Designing a minibinder against regulator of ribonuclease activity B

The target is regulator of ribonuclease activity B from Thorsellia. Its binding site is a strongly acidic surface formed by a helix, the face and exposed edge of a beta sheet, and neighbouring loops.

Target sequence: MASTYPALTEEQIEYYEQIKIETRDIIKNLLDDGSLPDALYLIEHHFASDDFEQLENLAVEAFKLDFEVTDAEELEDENGEVFFACDVVCEMNLVAEKIDEQVELMIKLAGKFNCEYDGWGTYFEDGSDEDDGVIFDDE

The starting design is a 67-residue minibinder: SSSIIRIKIKGKYFYYQDRIPSPRTMIYKLRQLLKKWPNYEIEIESEDEEDPLYPYLQKVLKELKAQ

A model of the two together, with the target as the first chain:
């Protein structure tokens, strides 16, 4: 499937290398803070565009690649300018090299559909049954 | 030395995010969190207090809560 996308540009390679460093920082901080090393993590890859159709086309392709994709939302930035955002999501073990493979794919998707890939985030895992991490006890 | 962003809800570690080139992603994420947990204290934490992203995210959170 790598032949379906153009080779990464120099700018994309530099960005990929930066995100690989940040991936290891996220994992280190999660584990140092006590998040469970063997849990399944919901990995959320963030995308944005000023063009709804471009983002929707990206979302369709991500869905065909077996990712879960959130509905694109219309938002306003600090200057009141409209933009669109969604997440491309999967559940996996916290394995840096596997996340690196996804990041490369996400950068390629962004390039193909002229969208912005803004890195990824995830939830602290304390062993609760909630998909999005920690359960709050109001009692 | 870490420059990642942590979000805490009700004083507990909740979400971890790499440093992103665009703050637009954080507007989206904070809005989602405020919708899901509207009555909970949300805190944004960064180890690099000199990073201009941190005060920007604090401003965004304040503006979204005012809505």
């Amino acid at each position: 499937m790598a032949s379906t996308y153009p080779a990464l540009t120099e700018e994309q390679i530099e960005y990929y290398e930066q995100i690989k460093i940040e991936t290891r920082d996220i994992i280190k901080n999660l584990l140092d803070d006590g998040s469970l090393p063997d849990a399944l993590y919901l990995i959320e890859h963030h995308f944005a565009s000023d063009d709804f159709e471009q983002l929707e086309n990206l979302a369709v392709e991500a869905f065909k690649l077996d990712f879960e994709v959130t509905d694109a939302e219309e938002l306003e930035d600090e200057n009141g300018e409209v933009f669109f955002a969604c997440d491309v999501v999967c559940e996996m073990n916290l394995v840096a090299e596997k996340i690196d493979e996804q990041v490369e794919l996400m950068i390629k998707l962004a390039g193909k559909f002229n969208c912005e890939y803004d890195g990824w985030g995830t939830y602290f895992e304390d062993g609760s049954d909630e998909d999005d991490g920690v359960i709050f006890d109001d009692e | 030395s870490s420059s990642i962003i942590r979000i805490k809800i009700k004083g507990k570690y909740f979400y971890y995010q790499d440093r992103i080139p665009s703050p637009r992603t954080m507007i989206y994420k904070l809005r989602q969190l405020l919708k899901k947990w509207p009555n909970y204290e949300i805190e944004i934490e960064s180890e690099d207090e000199e990073d201009p992203l941190y005060p920007y995210l604090q401003k965004v959170l304040k503006e979204l809560k005012a809505q």

Every structure here is predicted, and every binding outcome is inferred from those models without any measurement.

At the start, the binder's second strand pairs with the target's sheet edge at T122 and F124. Its first helix lies across the sheet, and several of its side chains gather around F136 in the target's tail. Each variant adds one mutation to the parent sequence, meaning the best design so far.

We begin with Y28K, in the binder's first helix. The tyrosine hydrogen-bonds to target T70 and rests against E73, L75, A85, C86 and D87. Relative to the parent sequence, Y28K makes the predicted interaction stronger. The lysine keeps the contact with target L75 and forms a salt bridge with D87. On this acidic sheet, a complementary charge seems to be worth more than the ring's broad coverage. Y28K is carried forward.

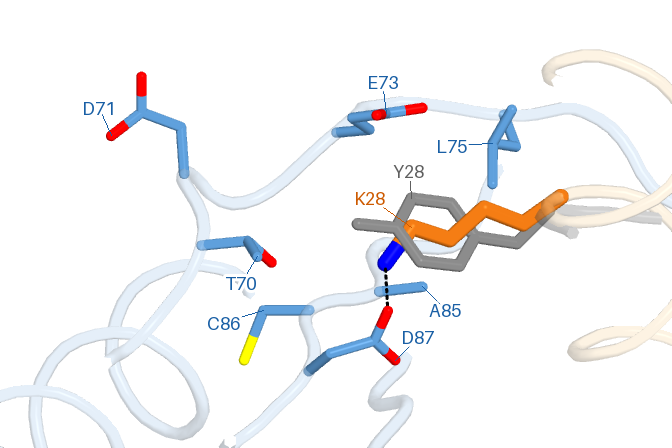
Y28K, with the old side chain in gray, the new one in orange, and target residues including T70, L75 and D87 in blue. Throughout, dashed lines are the polar contacts of just the one model drawn; the text follows the consensus of the predictions, so the two can differ.

Y16L alters the second strand, where the tyrosine touches target N29, L30 and F124, hydrogen-bonds to D33 and pairs its backbone with T122. From what the model says, Y16L likely diminishes binding greatly. Leucine only grazes target I26 and G121, so the smaller, branched side chain is probably a poor substitute for an aromatic ring here. The tyrosine stays.

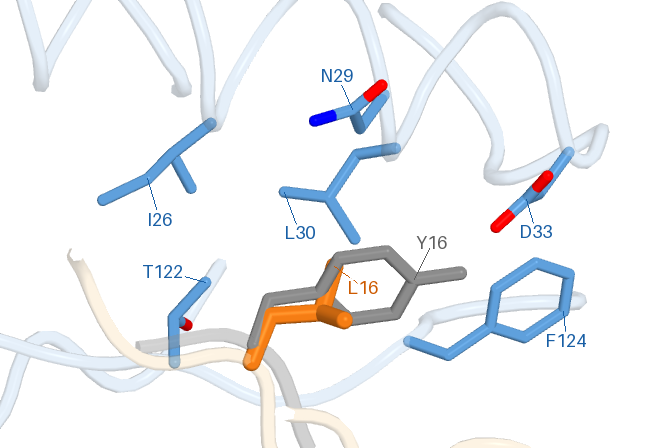
Y16L beside target N29, L30, D33, T122 and F124.

Y40L replaces a loop tyrosine that leans on target F136 and hydrogen-bonds to D138. The prediction is a far worse binder, and the mutation is dropped. Leucine still reaches target F136, but it has no hydroxyl for D138, and binder K10 loses its own contact with F136. The hydrogen bond may help hold the tail in place.

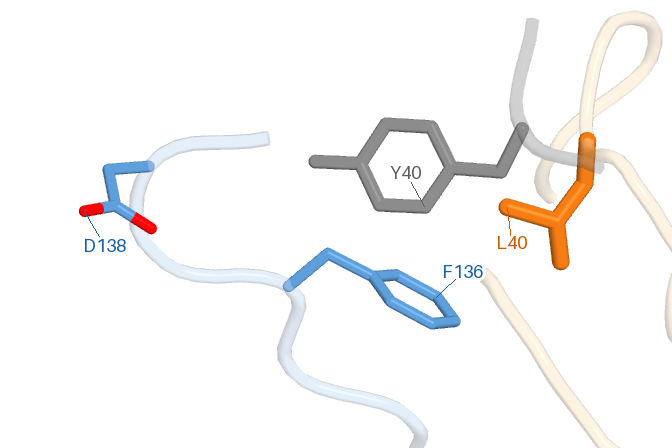
Y40L with target F136 and D138.

R24E reverses a charge in the first helix, where the arginine forms salt bridges with target D50 and E116 and touches F83. The modelled interaction is weaker than that of the parent sequence. Glutamate retains target F83 but loses the salt bridges and sits near D118, which suggests that attraction has given way to repulsion. Arginine is retained.

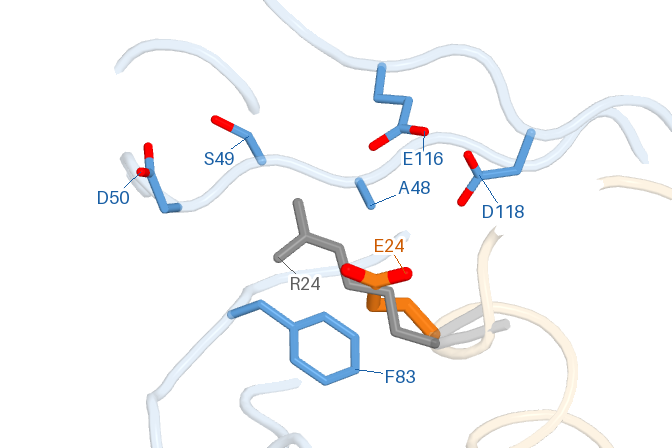
R24E among target D50, F83, E116 and D118.

K10Y changes a loop lysine that lies against target F136 and pairs with the charge of D138. The model indicates that binding likely diminishes, so K10Y is set aside. The tyrosine finds no lasting contact, and binder F14 and W37 also come away from target F136. An acidic tail plausibly has more use for a positive charge than for another ring.

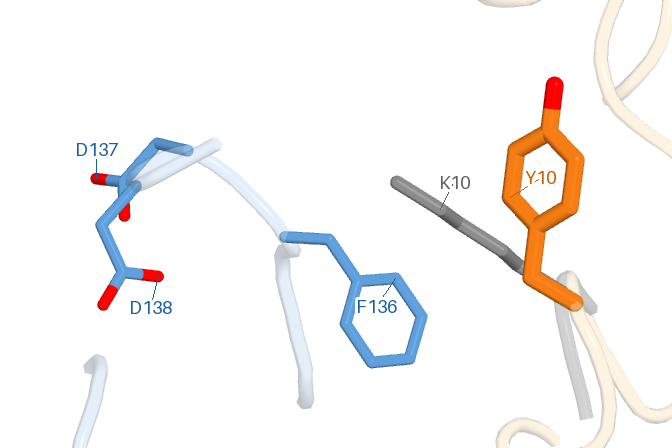
K10Y near target F136, D137 and D138.

I4T lies near the binder's N terminus, where isoleucine meets D25, I26 and N29 of the target helix. The computed result is essentially no change in binding, and the parent sequence stands. Threonine hydrogen-bonds to target N29, while binder D18 loses its contacts with target G119 and W120. The new polar bond may roughly offset these losses and the lost packing.

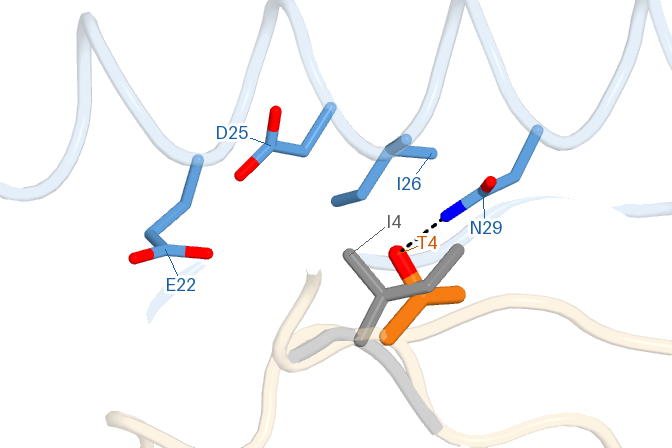
I4T alongside target D25, I26 and N29.

R6H, in the first strand, replaces an arginine that hydrogen-bonds to target N29 and forms a salt bridge with D33. Compared with the parent sequence, R6H weakens the predicted interaction and is not kept. Histidine merely brushes target N29. Being shorter and mostly uncharged, it probably cannot stand in for arginine at the salt bridge.

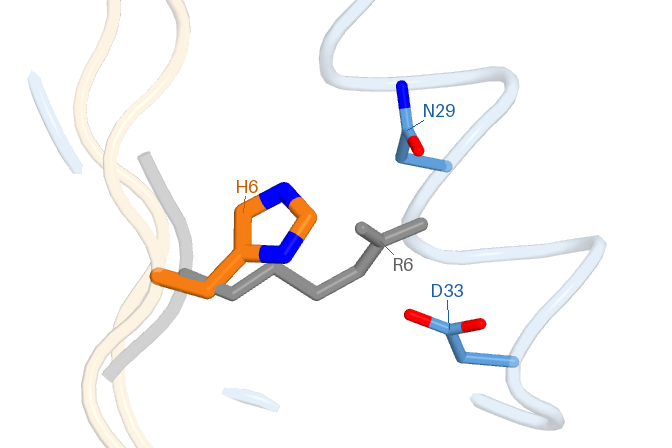
R6H with target N29 and D33.

R6A puts a methyl group in place of the same arginine, the partner of target N29 and D33. According to the model, binding likely falls sharply. Alanine makes no stable contact, and binder I9 and K10 lose target F136, although K10 gains a salt bridge with target D132. Both substitutions point to a need for a long, positive side chain, and R6 remains.

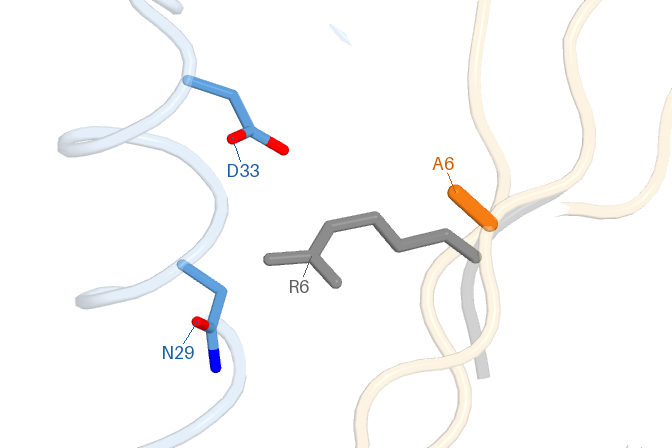
R6A with target N29 and D33.

Y15W enlarges a second-strand residue that hydrogen-bonds to target E44 and H46 and lies along G121, T122 and Y123. The expected result is about the same binding, so the parent sequence is unchanged. Tryptophan loses the bond to target H46 but keeps the one to E44 and covers the same stretch of strand. Either polar aromatic residue apparently serves.

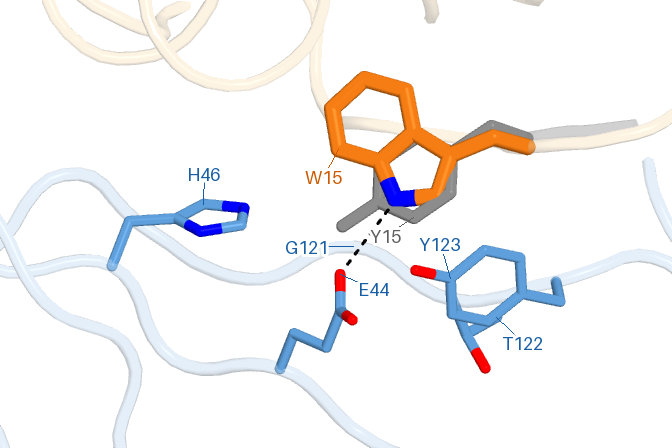
Y15W against target E44, H46, G121, T122 and Y123.

Q17N shortens a loop glutamine that hydrogen-bonds to target H46 and the backbone of W120. The predicted interaction is neither clearly stronger nor weaker, and glutamine stays. Asparagine still bonds to target H46 and now touches G121. In this arrangement, the shorter amide seems to reach far enough.

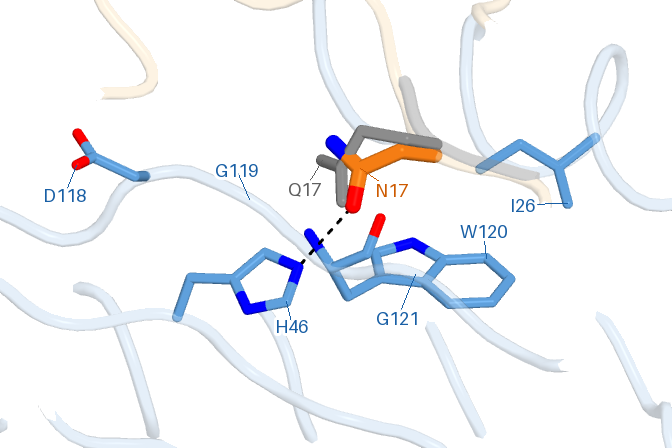
Q17N near target H46, W120 and G121.

F14I alters a second-strand residue that contacts target Y123, V134 and F136 and pairs its backbone with F124. The model suggests little or no effect on binding, and F14I is not adopted. Isoleucine gives up target V134 but preserves the rest, perhaps because it is also hydrophobic and well suited to a strand.

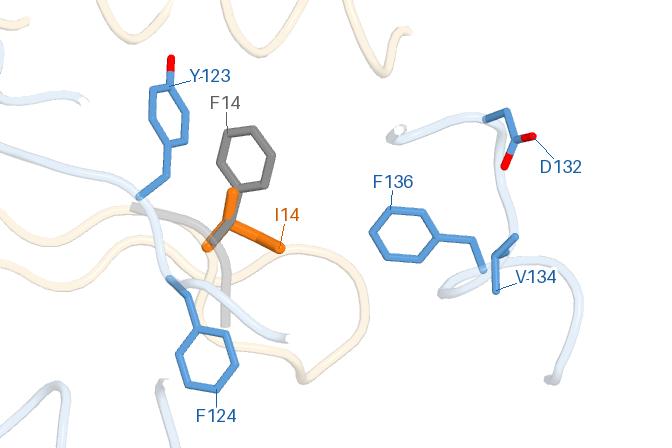
F14I among target Y123, F124, V134 and F136.

S2H replaces a serine near the N terminus that only skims target D25. The prediction is a worse binder, so serine is kept. Histidine likewise hardly meets target D25, while binder R6 loses packing against target N29, and binder I9 and F14 lose target F136. The local contacts do not explain this result.

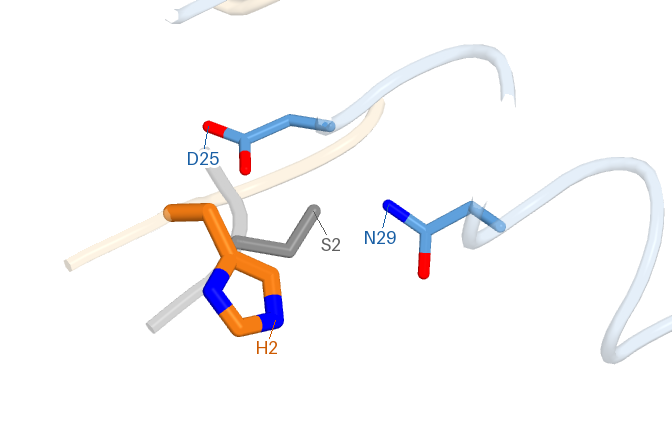
S2H beside target D25 and N29.

K10V returns to the loop lysine that engages target F136 and D138. Relative to the parent sequence, the computed interaction is much weaker, and K10V is discarded. Valine has no persistent partner, and the binder shifts, moving its Y15 toward target L30 and D33 and parting its R6 from target N29. As with K10Y, removing the charge probably loosens the hold on the tail.

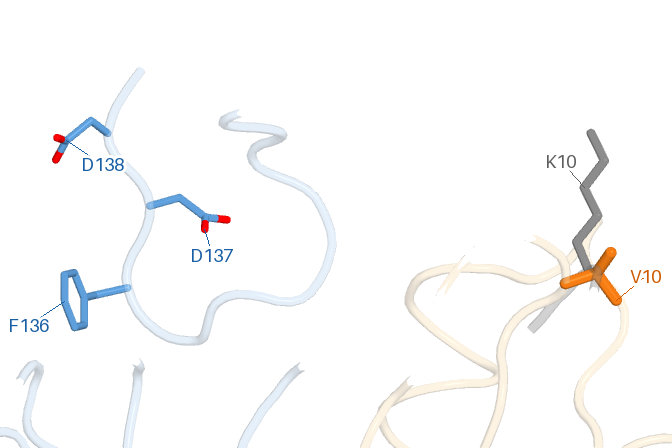
K10V near target F136, D137 and D138.

W37E exchanges a loop tryptophan that rests on target F136. Going by the model, it likely diminishes binding. Glutamate still touches target F136, but binder F14 no longer does, and a salt bridge gained between binder K59 and target E78 does not appear to compensate. An acid is presumably a poor replacement for a large ring beside this acidic tail. W37 stays.

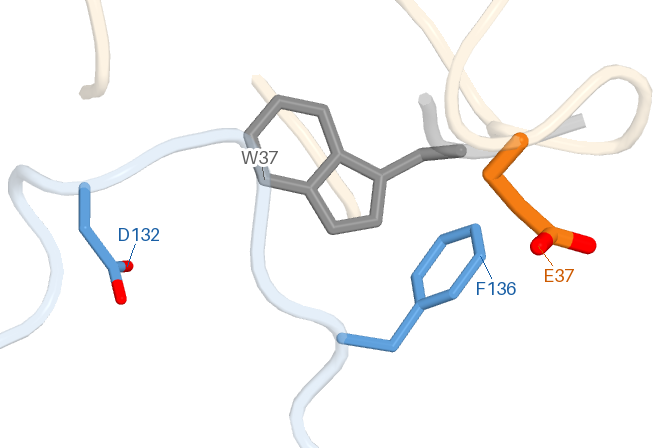
W37E with target D132 and F136.

Y16F removes the hydroxyl from the second-strand tyrosine that hydrogen-bonds to target D33, touches N29, L30 and F124, and pairs with T122. The prediction is a better binder, and Y16F joins Y28K in the parent sequence.

The binder changes position, and its F16 now lies against target H46. The strand pairing slips by one residue: binder Y13 pairs with target F124, and binder Y15 takes over the bonds to target T122 and D33. Binder I4 leaves the target helix, and the contacts with the target's tail disappear. Phenylalanine may favor this new register because it gives up the hydroxyl while keeping the ring that leucine lacks.

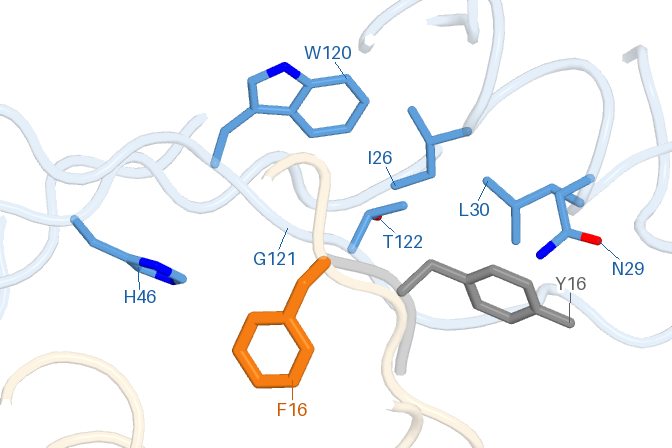
Y16F with target I26, N29, L30, H46 and T122.

R19N changes a loop arginine that, in the new arrangement, makes only glancing contact with target E22. Against the updated parent sequence, the predicted interaction is far weaker, so arginine stays. Asparagine holds no steady contact, and the binder moves again, losing contacts from its S2, K12 and Y15. Longer-range attraction to the acidic surface may matter, but so faint a contact does not explain so large an effect.

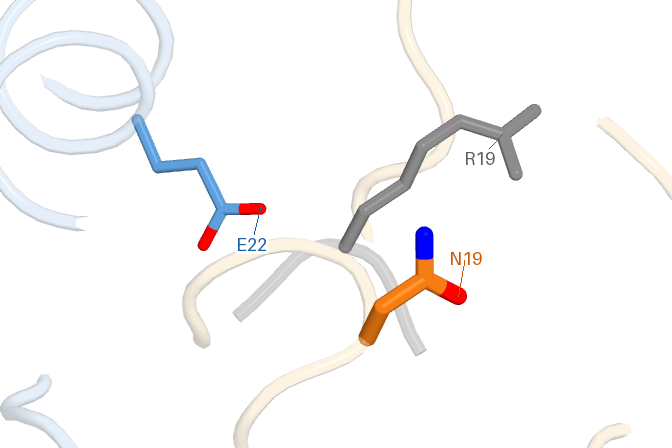
R19N near target E22.

D18P replaces the neighbouring loop aspartate, which sits close to the like charge of target E22. From what the model says, binding likely drops steeply, and the mutation is rejected. Proline contacts target E22 and I26, but the binder is displaced, with its S2 leaving target N29 and its K12 leaving target Y123. Proline restricts the backbone and lacks an amide hydrogen, which may cost more than relieving the repulsion gains.

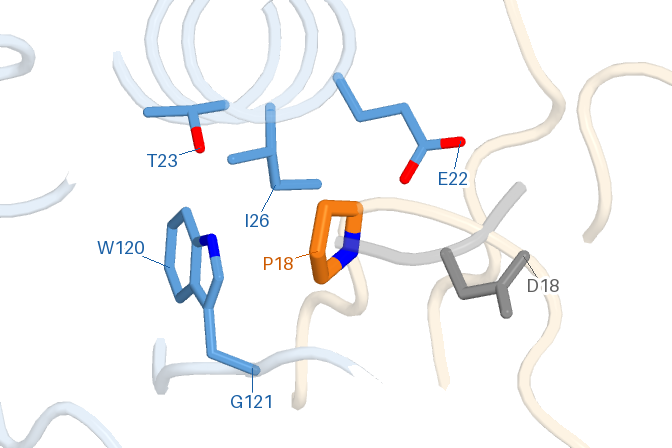
D18P beside target E22, I26 and W120.

Q32E, in the first helix, alters a glutamine that hydrogen-bonds to target D87. The modelled outcome is no appreciable change in binding, and the parent sequence stands. Glutamate loses that bond and lies near the acids E44 and D87 of the target, while binder R31 gains a hydrogen bond to the backbone of target E74. That gain may balance the unfavorable charge.

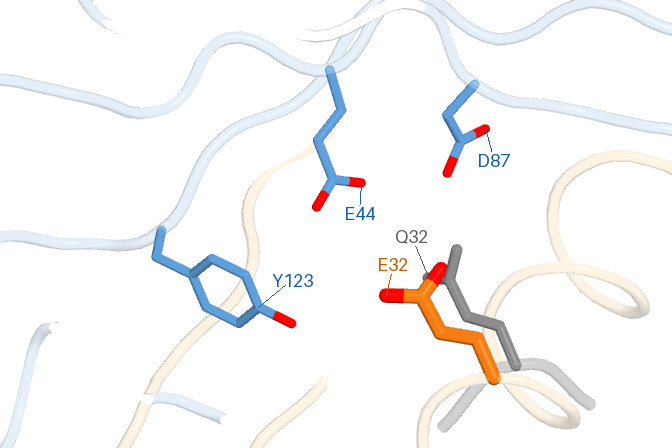
Q32E with target E44, D87 and Y123.

Q17N now comes up in the parent sequence that carries Y16F. Here the glutamine nestles among target I19, E22, I26 and W120, hydrogen-bonding to E22 and the W120 backbone. The mutation makes the predicted interaction much weaker and is not kept. Asparagine preserves the bonds to target W120 but loses I19, I26 and the hydrogen bond to E22. Length seems to matter once this residue occupies a pocket, so a mutation tolerated in one arrangement can be costly in another.

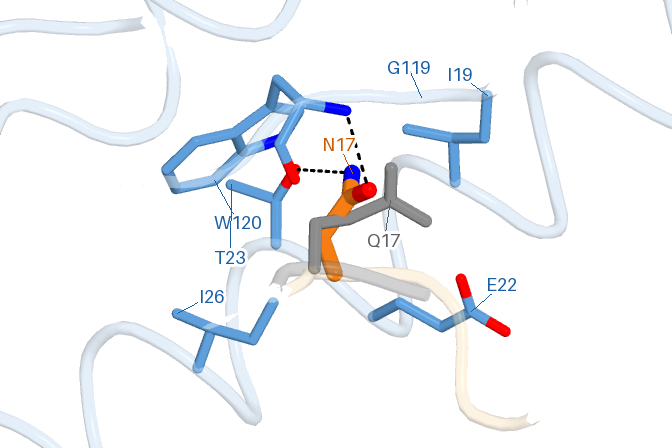
Q17N among target I19, E22, I26 and W120.

The best design overall carries Y28K and Y16F. It is predicted to bind far better than the starting design, and its interface is modelled with confidence.

Final sequence: SSSIIRIKIKGKYFYFQDRIPSPRTMIKKLRQLLKKWPNYEIEIESEDEEDPLYPYLQKVLKELKAQ

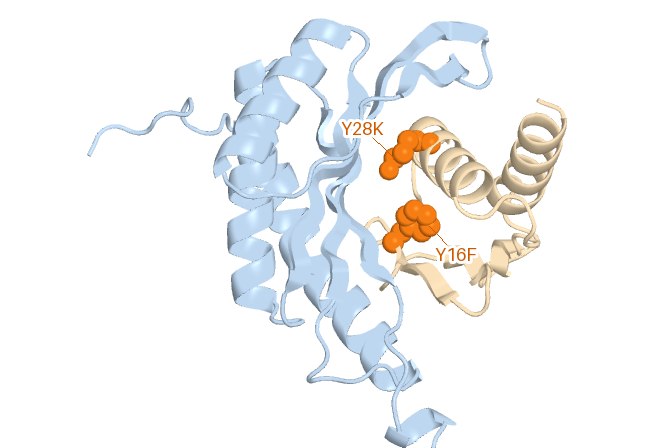
The whole final complex, with the target in pale blue, the binder in pale orange, and the side chains changed by Y28K and Y16F as orange spheres.

The predictions favor a binder that extends the target's sheet with an aromatic strand. Binder Y13 and Y15 pair with target F124 and T122, binder F14 covers the area around target E44 and Y123, and binder F16 meets target H46. At position 16, phenylalanine is preferred to tyrosine, and both to leucine. In the following loop, the final arrangement favors the reach of glutamine at 17, aspartate over proline at 18, and arginine over asparagine at 19.

Around this strand, the models favor long, positive side chains facing the target's acids: binder R6 at target D33, R24 at D50 and D77, and K28 at D87. Binder K29 and K35 also form salt bridges, though neither is tested by mutation. In the earlier arrangement, binder K10, W37 and Y40 hold the target's tail and are best retained, but their value after the shift is untested. The changes to avoid, by these predictions, are an acid at 24, a shorter, uncharged residue at 6, histidine at 2, loss of the ring at 16, and shorter side chains or proline in the loop from 17 to 19.